Researcher: The target is propanediol dehydratase from Syntrophomonadaceae: MRDLTAKETLSIVVCHEDGESARQLAEYASRGIEEEHMPVLLLPVATGNSIELARLACETSLLAVGVGIDQQGSISLTHFQMPADKPVLHAPSGSDTRKARLMGGNAARLYKRIPFIFE

The starting nanobody, numbered sequentially along the chain: QVQLQESGGGLVQAGGSLRLSCAAAGRGSTLIVVGWFRQAPGKEREFVGTMNFQRDSTYYADSVKGRFIISRDNAKNTVYLQMNSLKPEDTAVYYCAAVWINEDGSSARLYWGQGTQVTVSS

The predicted pose of the binder on its target:
């Protein structure tokens, strides 16, 4: 058991539903994270809304930052210190890949403690 | 595949206690986080609490804080939710969710259990 979990979870975690639309958004969020020079771990799940998935993602992340993405196109970003029902950022249903990529970049910026971008 | 099974649900009077179990089965995998969620009829599933095995820490929703306790038995690969001072508003189907990473670290996945009914009568 030693250090296997630290190797994989020393990343920002993106937890996403299995459907094609959520998976695509997760890929773009991952690109946003990587563009900010942060590692990412994808965590697929059969079902879940973005808020609960973000919570489980940030709990999994040793960097304490999680992104949740559901099939409705909702995206949530949180930190383990936030209350479980109050994500740091929340994009409502119908997000496109541009919004997902921005949210990924902001996940990295949350970790770095630098200002968000909202273009 | 990893399988999660909740048990311990039932009918209890307000003020009573129940202990739920989340038993996990899977070879060559490391359990990272277990979360408890609940869903009352006609409502969205809501967060109850988590146990994080990497940080050895727990976190609870405000509505259950001080009444619910998450613990584990490593020998049995089981996580428990001890629910004390139960209220009618705690009536729900309770689900566990678990994050597993396989032994070589090559994949991670989140799994939901089947759910167990808790009914608290006034």
């Amino acid at each position: 058991m030693r250090d296997l979990t630290a190797k994989e979870t020393l990343s920002i975690v993106v937890c996403h539903e299995d459907g094609e639309s959520a998976r695509q958004l997760a890929e773009y969020a991952s690109r946003g994270i990587e563009e900010e020079h942060m590692p990412v771990l994808l965590l697929p799940v059969a079902t879940g809304n973005s808020i609960e998935l973000a919570r489980l993602a940030c709990e999994t992340s040793l960097l304490a930052v999680g992104v949740g993405i559901d099939q409705q196109g909702s995206i949530s970003l949180t930190h383990f210190q936030m209350p479980a029902d109050k994500p740091v950022l929340h994009a409502p249903s119908g997000s496109d890949t541009r919004k997902a990529r921005l949210m990924g970049g902001n996940a990295a910026r949350l970790y770095k403690r630098i200002p968000f971008i909202f273009e | 595949q990893v399988q999660l099974q909740e048990s311990g649900g039932g009918l209890v009077q307000a003020g009573g206690s129940l202990r739920l179990s989340c038993a996990a089965a899977g070879r060559g995998s490391t359990l990272i986080v277990v979360g408890w969620f609940r869903q009352a009829p006609g409502k969205e599933r809501e967060f109850v609490g988590t146990m994080n095995f990497q940080r050895d820490s727990t976190y609870y929703a405000d509505s259950v804080k001080g009444r619910f306790i998450i613990s584990r038995d490593n020998a049995k690969n089981t996580v428990y939710l001890q629910m004390n001072s139960l209220k009618p508003e705690d009536t729900a189907v309770y689900y566990c969710a678990a994050v597993w990473i396989n032994e070589d670290g090559s994949s991670a996945r989140l799994y939901w259990g089947q759910g167990t009914q808790v009914t608290v009568s006034s």

Modeller: All structures and effects on binding here are computed predictions, not measurements.

Researcher: What does mutating the binder's glutamine 54 to phenylalanine, in CDR2, do?

Modeller: Predicted binding is weaker. Gln54 hydrogen-bonds to the target's Thr9 and Thr60 backbone and rests against Leu62, whereas phenylalanine only grazes Thr5. The binder's Asn52 also loses a hydrogen bond to target Glu59. The rigid ring probably fits this spot poorly.

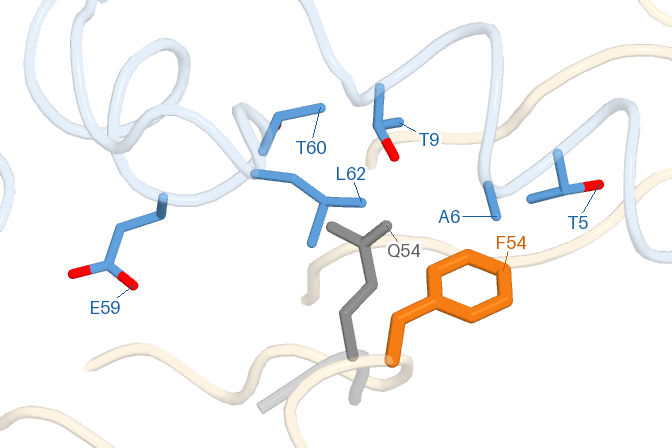
Glutamine 54 to phenylalanine near Thr5, Thr9, Thr60 and Leu62, with the old side chain gray, the new one orange and target residues blue. Only one of the repeated predictions is pictured each time, with dashes for its possible hydrogen bonds; the discussion ignores those that don't recur across predictions.

Researcher: And threonine 30 to isoleucine, asparagine 52 to histidine and aspartate 104 to serine, together?

Modeller: That candidate comes out far behind in the prediction, with no reliable binding position. Originally, Thr30 touches target Thr5, Asn52 hydrogen-bonds to target Glu59, and Asp104 has no steady partner. Histidine may disturb the bonding to Glu59, but the three effects can't be separated.

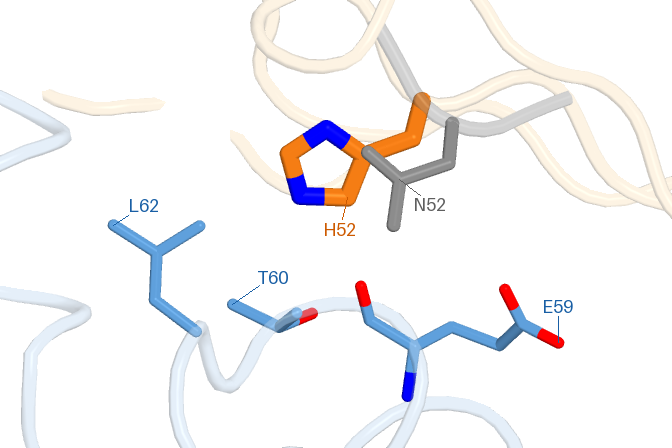
Asparagine 52 to histidine beside target Glu59, Thr60 and Leu62.

Researcher: What about isoleucine 101 to histidine, in CDR3?

Modeller: The modelled interaction gets much weaker. Ile101 brushes the target's Glu8 and Thr9, while histidine leans on Leu4. Meanwhile the binder loses hydrogen bonds to target Glu59 and Pro44 and its contact with Leu41, suggesting that the polar ring shifts the loops.

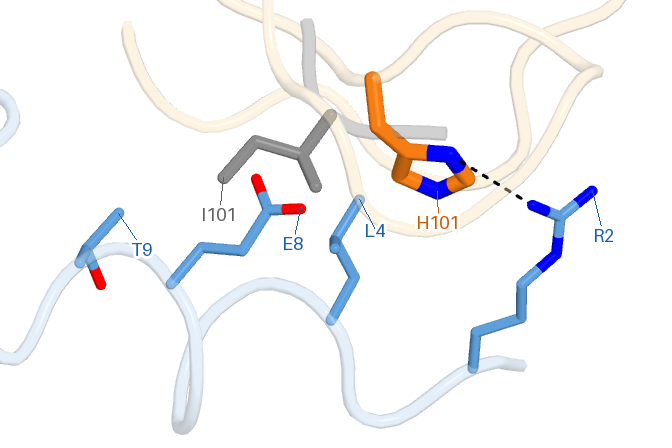
Isoleucine 101 to histidine near target Leu4, Glu8 and Thr9.

Researcher: Suppose we combine threonine 50 to tyrosine, asparagine 52 to tyrosine and alanine 108 to isoleucine.

Modeller: Predicted binding is greatly reduced, and the placement becomes uncertain. Thr50 and Asn52 both hydrogen-bond to target Glu59, and Ala108 sits against target Leu41. All three replacements are bulkier, so crowding is plausible, though none is individually implicated.

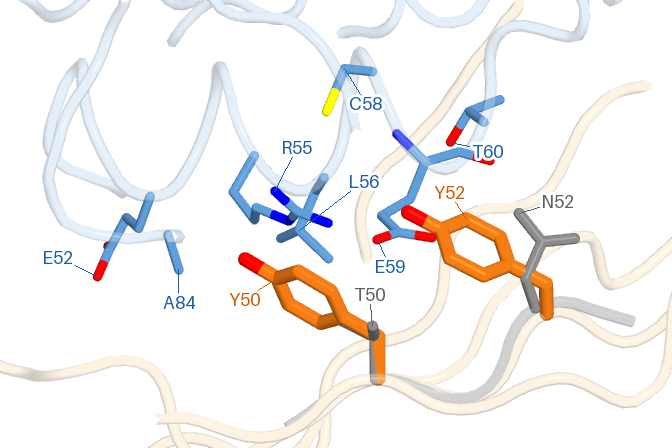
Threonine 50 to tyrosine and asparagine 52 to tyrosine, overlaid on the earlier pose near target Arg55, Leu56 and Glu59.

Researcher: How about threonine 50 to valine, isoleucine 101 to serine and leucine 110 to threonine?

Modeller: Predicted binding is far weaker, without a convincing pose. Valine lacks the hydroxyl that Thr50 offers target Glu59, and serine shortens a lightly contacting side chain. Threonine is smaller and more polar than Leu110, which lies on the target's hydrophobic Leu43, Val45 and Leu56. Any of these could contribute.

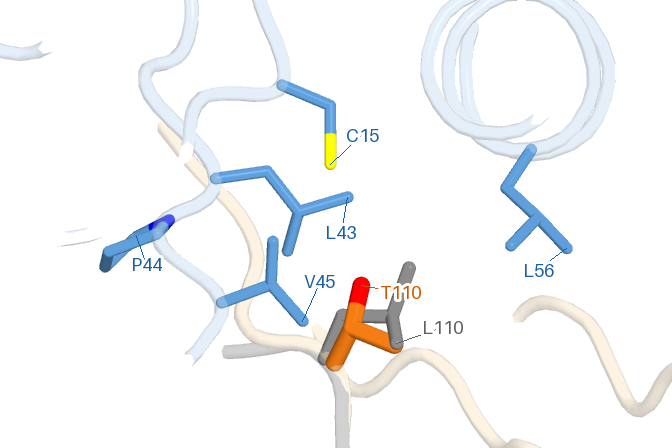
Leucine 110 to threonine, overlaid on the earlier pose near target Leu43, Val45 and Leu56.

Researcher: What happens with isoleucine 32 to phenylalanine, in CDR1?

Modeller: It falls far behind in the prediction. Ile32 nestles against the target's Thr5 and Thr60, each in a helix, but with phenylalanine no dependable arrangement emerges. The space may be too tight for a ring.

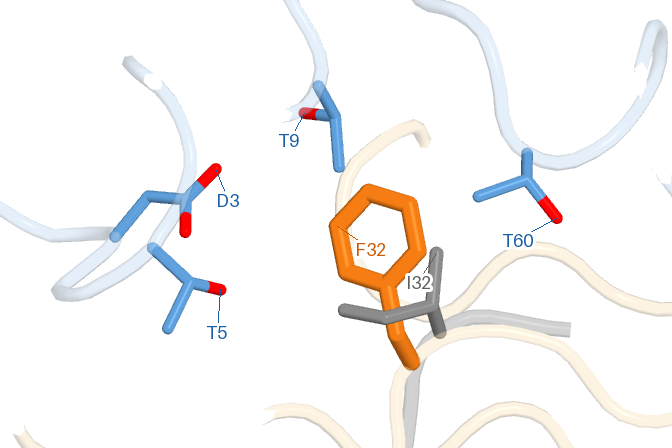
Isoleucine 32 to phenylalanine near target Thr5, Thr9 and Thr60.

Researcher: And threonine 50 to phenylalanine, arginine 109 to aspartate and leucine 110 to phenylalanine?

Modeller: The modelled interaction weakens sharply, leaving the pose unresolved. Arg109 forms a salt bridge with target Asp18, which aspartate would tend to repel. The rings remove Thr50's hydroxyl and enlarge the closely packed residue 110. Their separate costs are unknown.

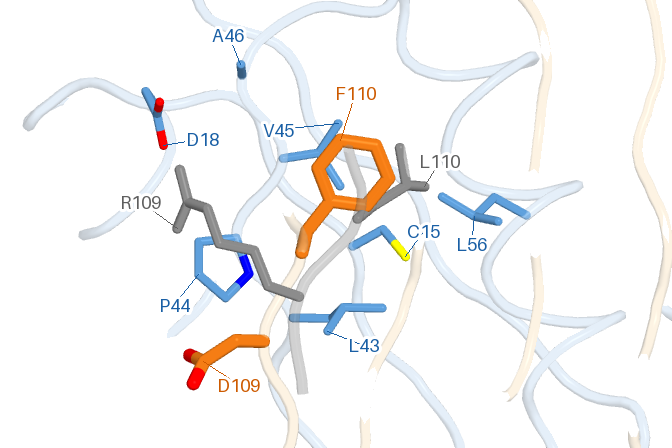
Arginine 109 to aspartate and leucine 110 to phenylalanine near target Asp18, Leu43, Pro44 and Val45.

Researcher: What does threonine 30 to proline give?

Modeller: Much weaker predicted binding. Thr30 rests on target Thr5, while the proline candidate has no trustworthy placement. Proline restricts the backbone and might reshape CDR1, but one light contact explains little.

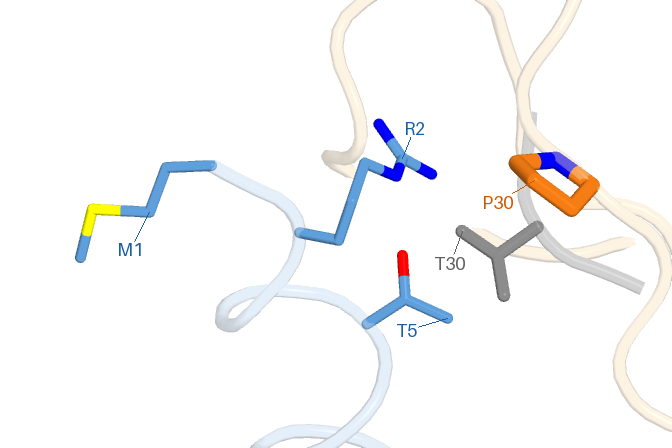
Threonine 30 to proline near target Met1, Arg2 and Thr5.

Researcher: How does alanine 108 to arginine fare?

Modeller: Predicted binding is heavily reduced, and the binder finds no settled position. Alanine's methyl group meets Leu41 on a target strand, a hydrophobic spot that probably accommodates a long, charged side chain badly.

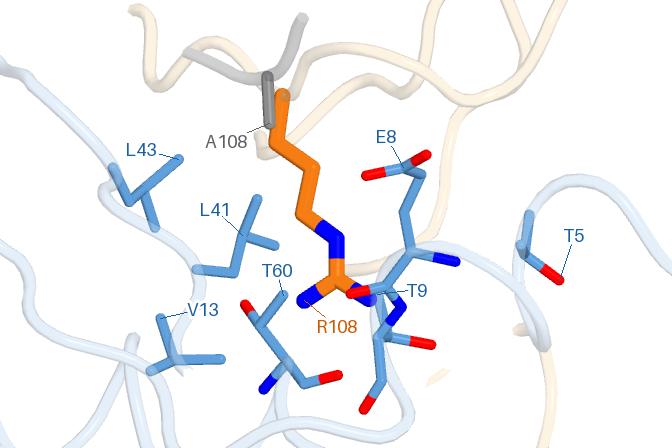
Alanine 108 to arginine, overlaid on the earlier pose near target Glu8, Leu41 and Leu43.

Researcher: What about tyrosine 59 to phenylalanine, in CDR2?

Modeller: This comes out far behind in the prediction. Both rings lie against target Arg55, but only tyrosine hydrogen-bonds to the backbone of target Ala84. That is the visible difference, although it needn't explain so large a drop.

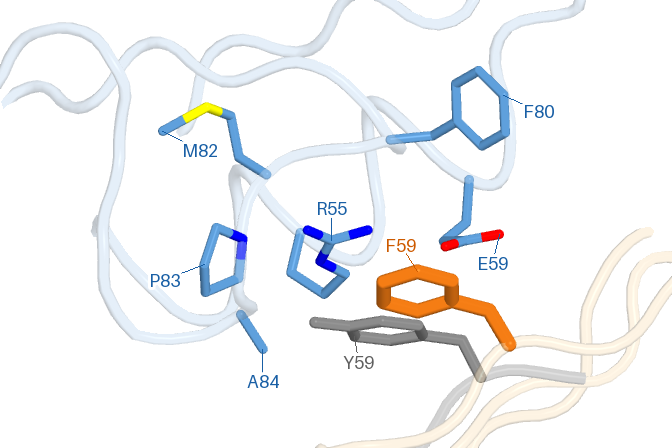
Tyrosine 59 to phenylalanine near target Arg55 and Ala84.

Researcher: And tyrosine 59 to leucine?

Modeller: The modelled interaction gets stronger, making this the best design so far. Leucine keeps the contact with target Arg55 and also lacks the Ala84 bond, so that bond is dispensable. The binder's own Arg55 gains a hydrogen bond to the target's Leu62 backbone, while contacts with target Thr9, Leu41 and Pro44 are lost. A smaller, more flexible side chain may let CDR2 settle differently, but the contacts don't clearly explain the gain.

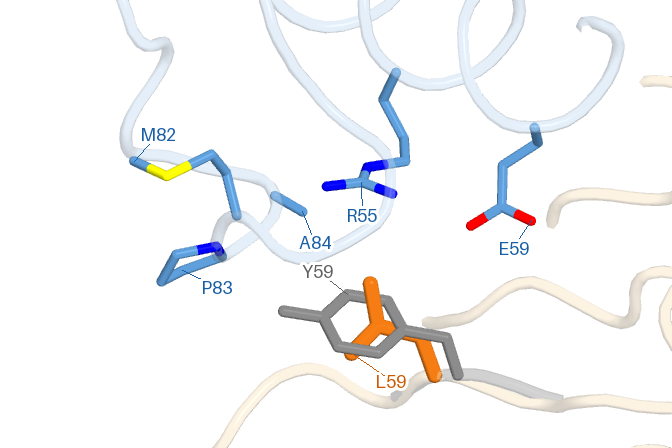
Tyrosine 59 to leucine near target Arg55, Glu59 and Ala84.

Researcher: Keeping Leu59, what does glutamine 54 to leucine do?

Modeller: Predicted binding is improved, and the mutation carries forward. Glutamine's hydrogen bonds to target Thr9 and Thr60 disappear, but leucine presses against Thr9 and Leu62, and the binder's Arg109 picks up contact with target Pro44. This site seems to welcome hydrophobic packing from a side chain less bulky than phenylalanine.

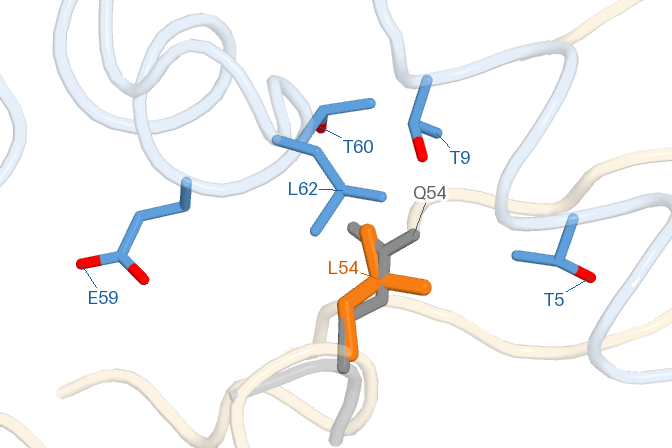
Glutamine 54 to leucine near target Thr9, Thr60 and Leu62.

Researcher: With both leucines in place, what about serine 106 to proline?

Modeller: Predicted binding is weaker than for the best design so far. Serine skims target Glu8, and proline only skims Leu4 and Glu8. The binder's Arg109 loses its contact with target Pro44, perhaps because proline constrains CDR3.

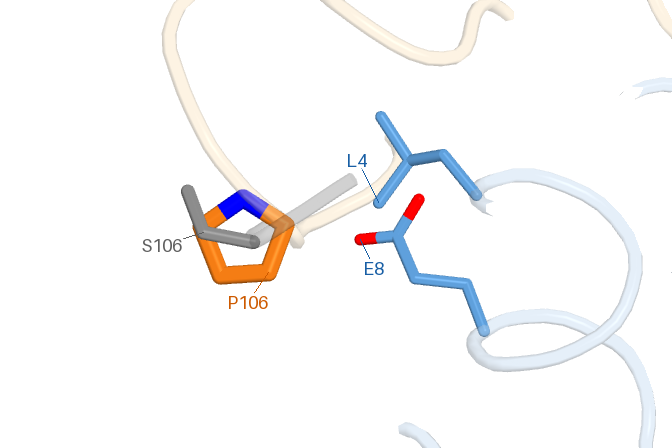
Serine 106 to proline near target Leu4 and Glu8.

Researcher: Returning to the design with both leucines, what of leucine 59 to arginine, tryptophan 100 to phenylalanine and serine 106 to threonine?

Modeller: The candidate comes out ahead in the prediction and becomes the best design so far. Where leucine only touched target Arg55, arginine forms a salt bridge with target Glu59, hydrogen-bonds to the backbones of Phe80 and Met82, and lies against Phe80. It does bring its positive charge close to target Arg55.

Neither Phe100 nor Thr106 holds a steady contact. Elsewhere, the binder's Val33 shifts from target Glu59 to Thr60, Ala97 reaches target Leu56 and Arg109 reaches target Val45, while Asn52 loses one bond to Glu59 and Leu54 leaves Leu62. Arg59 is a plausible contributor, but no candidate isolates it.

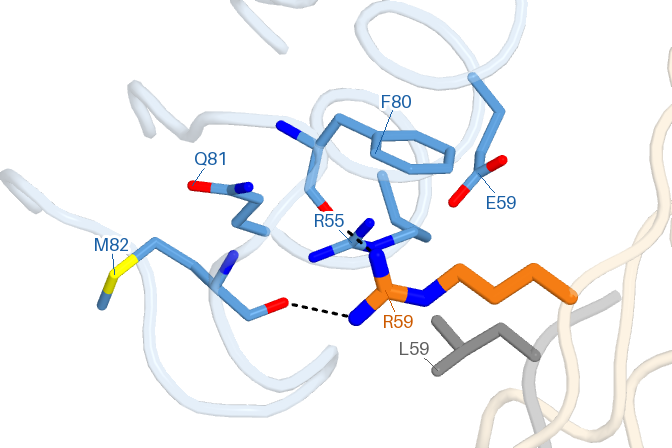
Leucine 59 to arginine near target Arg55, Glu59, Phe80 and Met82.

Researcher: From there, what about leucine 54 to arginine, arginine 59 to tyrosine and arginine 109 to tyrosine?

Modeller: The modelled interaction gets far weaker. Arg54 trades leucine's packing on target Thr5 and Thr9 for a hydrogen bond to Thr9 and contact with Leu62. Tyr59 rests on target Pro83 and Ala84, giving up the Glu59 salt bridge and the backbone bonds. Tyr109 abandons target Asp18 and scarcely reaches Leu43. Backbone bonds to target Glu59 and Pro44 also go. Losing both salt bridges probably matters, though the mutations can't be judged separately.

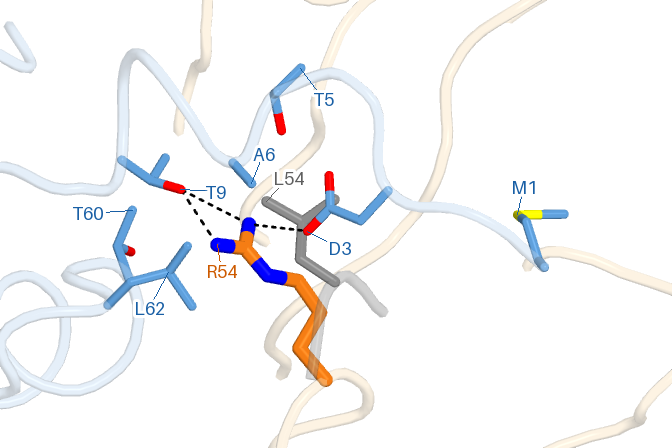
Leucine 54 to arginine near target Thr5, Thr9 and Leu62.

Researcher: Which design is best overall?

Modeller: The one carrying Leu54, Arg59, Phe100 and Thr106. Its predicted binding is far stronger than the starting design's, with a confidently modelled interface: QVQLQESGGGLVQAGGSLRLSCAAAGRGSTLIVVGWFRQAPGKEREFVGTMNFLRDSTRYADSVKGRFIISRDNAKNTVYLQMNSLKPEDTAVYYCAAVFINEDGTSARLYWGQGTQVTVSS

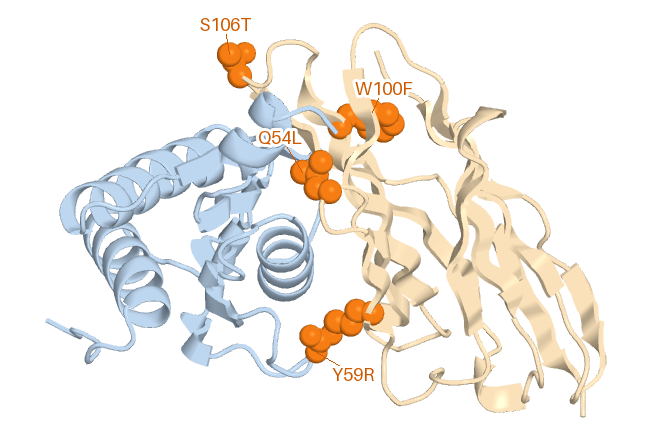
The final complex, with the target pale blue, the binder pale orange and side chains that differ from the start as orange spheres.

Researcher: What does this target want from a binder?

Modeller: The predictions favor polar partners around the target's Glu59: small hydrogen-bonding side chains at binder positions 50 and 52, arginine at 55 bonding to the nearby backbone, and arginine at 59 forming a salt bridge. They also favor keeping the binder's Arg109 opposite target Asp18 and Arg45 opposite target Glu52.

The target's hydrophobic Leu43, Val45 and Leu56 are covered by the binder's Val99, Leu110, Ala97 and framework Phe37 and Trp112, while Phe47 meets target Arg55 and Ala84. Near target Thr5 and Thr9, the predictions favor medium aliphatic side chains, as in Leu54 and Ile101. Several of these preferences rest only on contacts or combined mutations.

They disfavor phenylalanine at binder positions 32, 54 and 59, histidine at 101, arginine at 108 and proline at 30 or 106.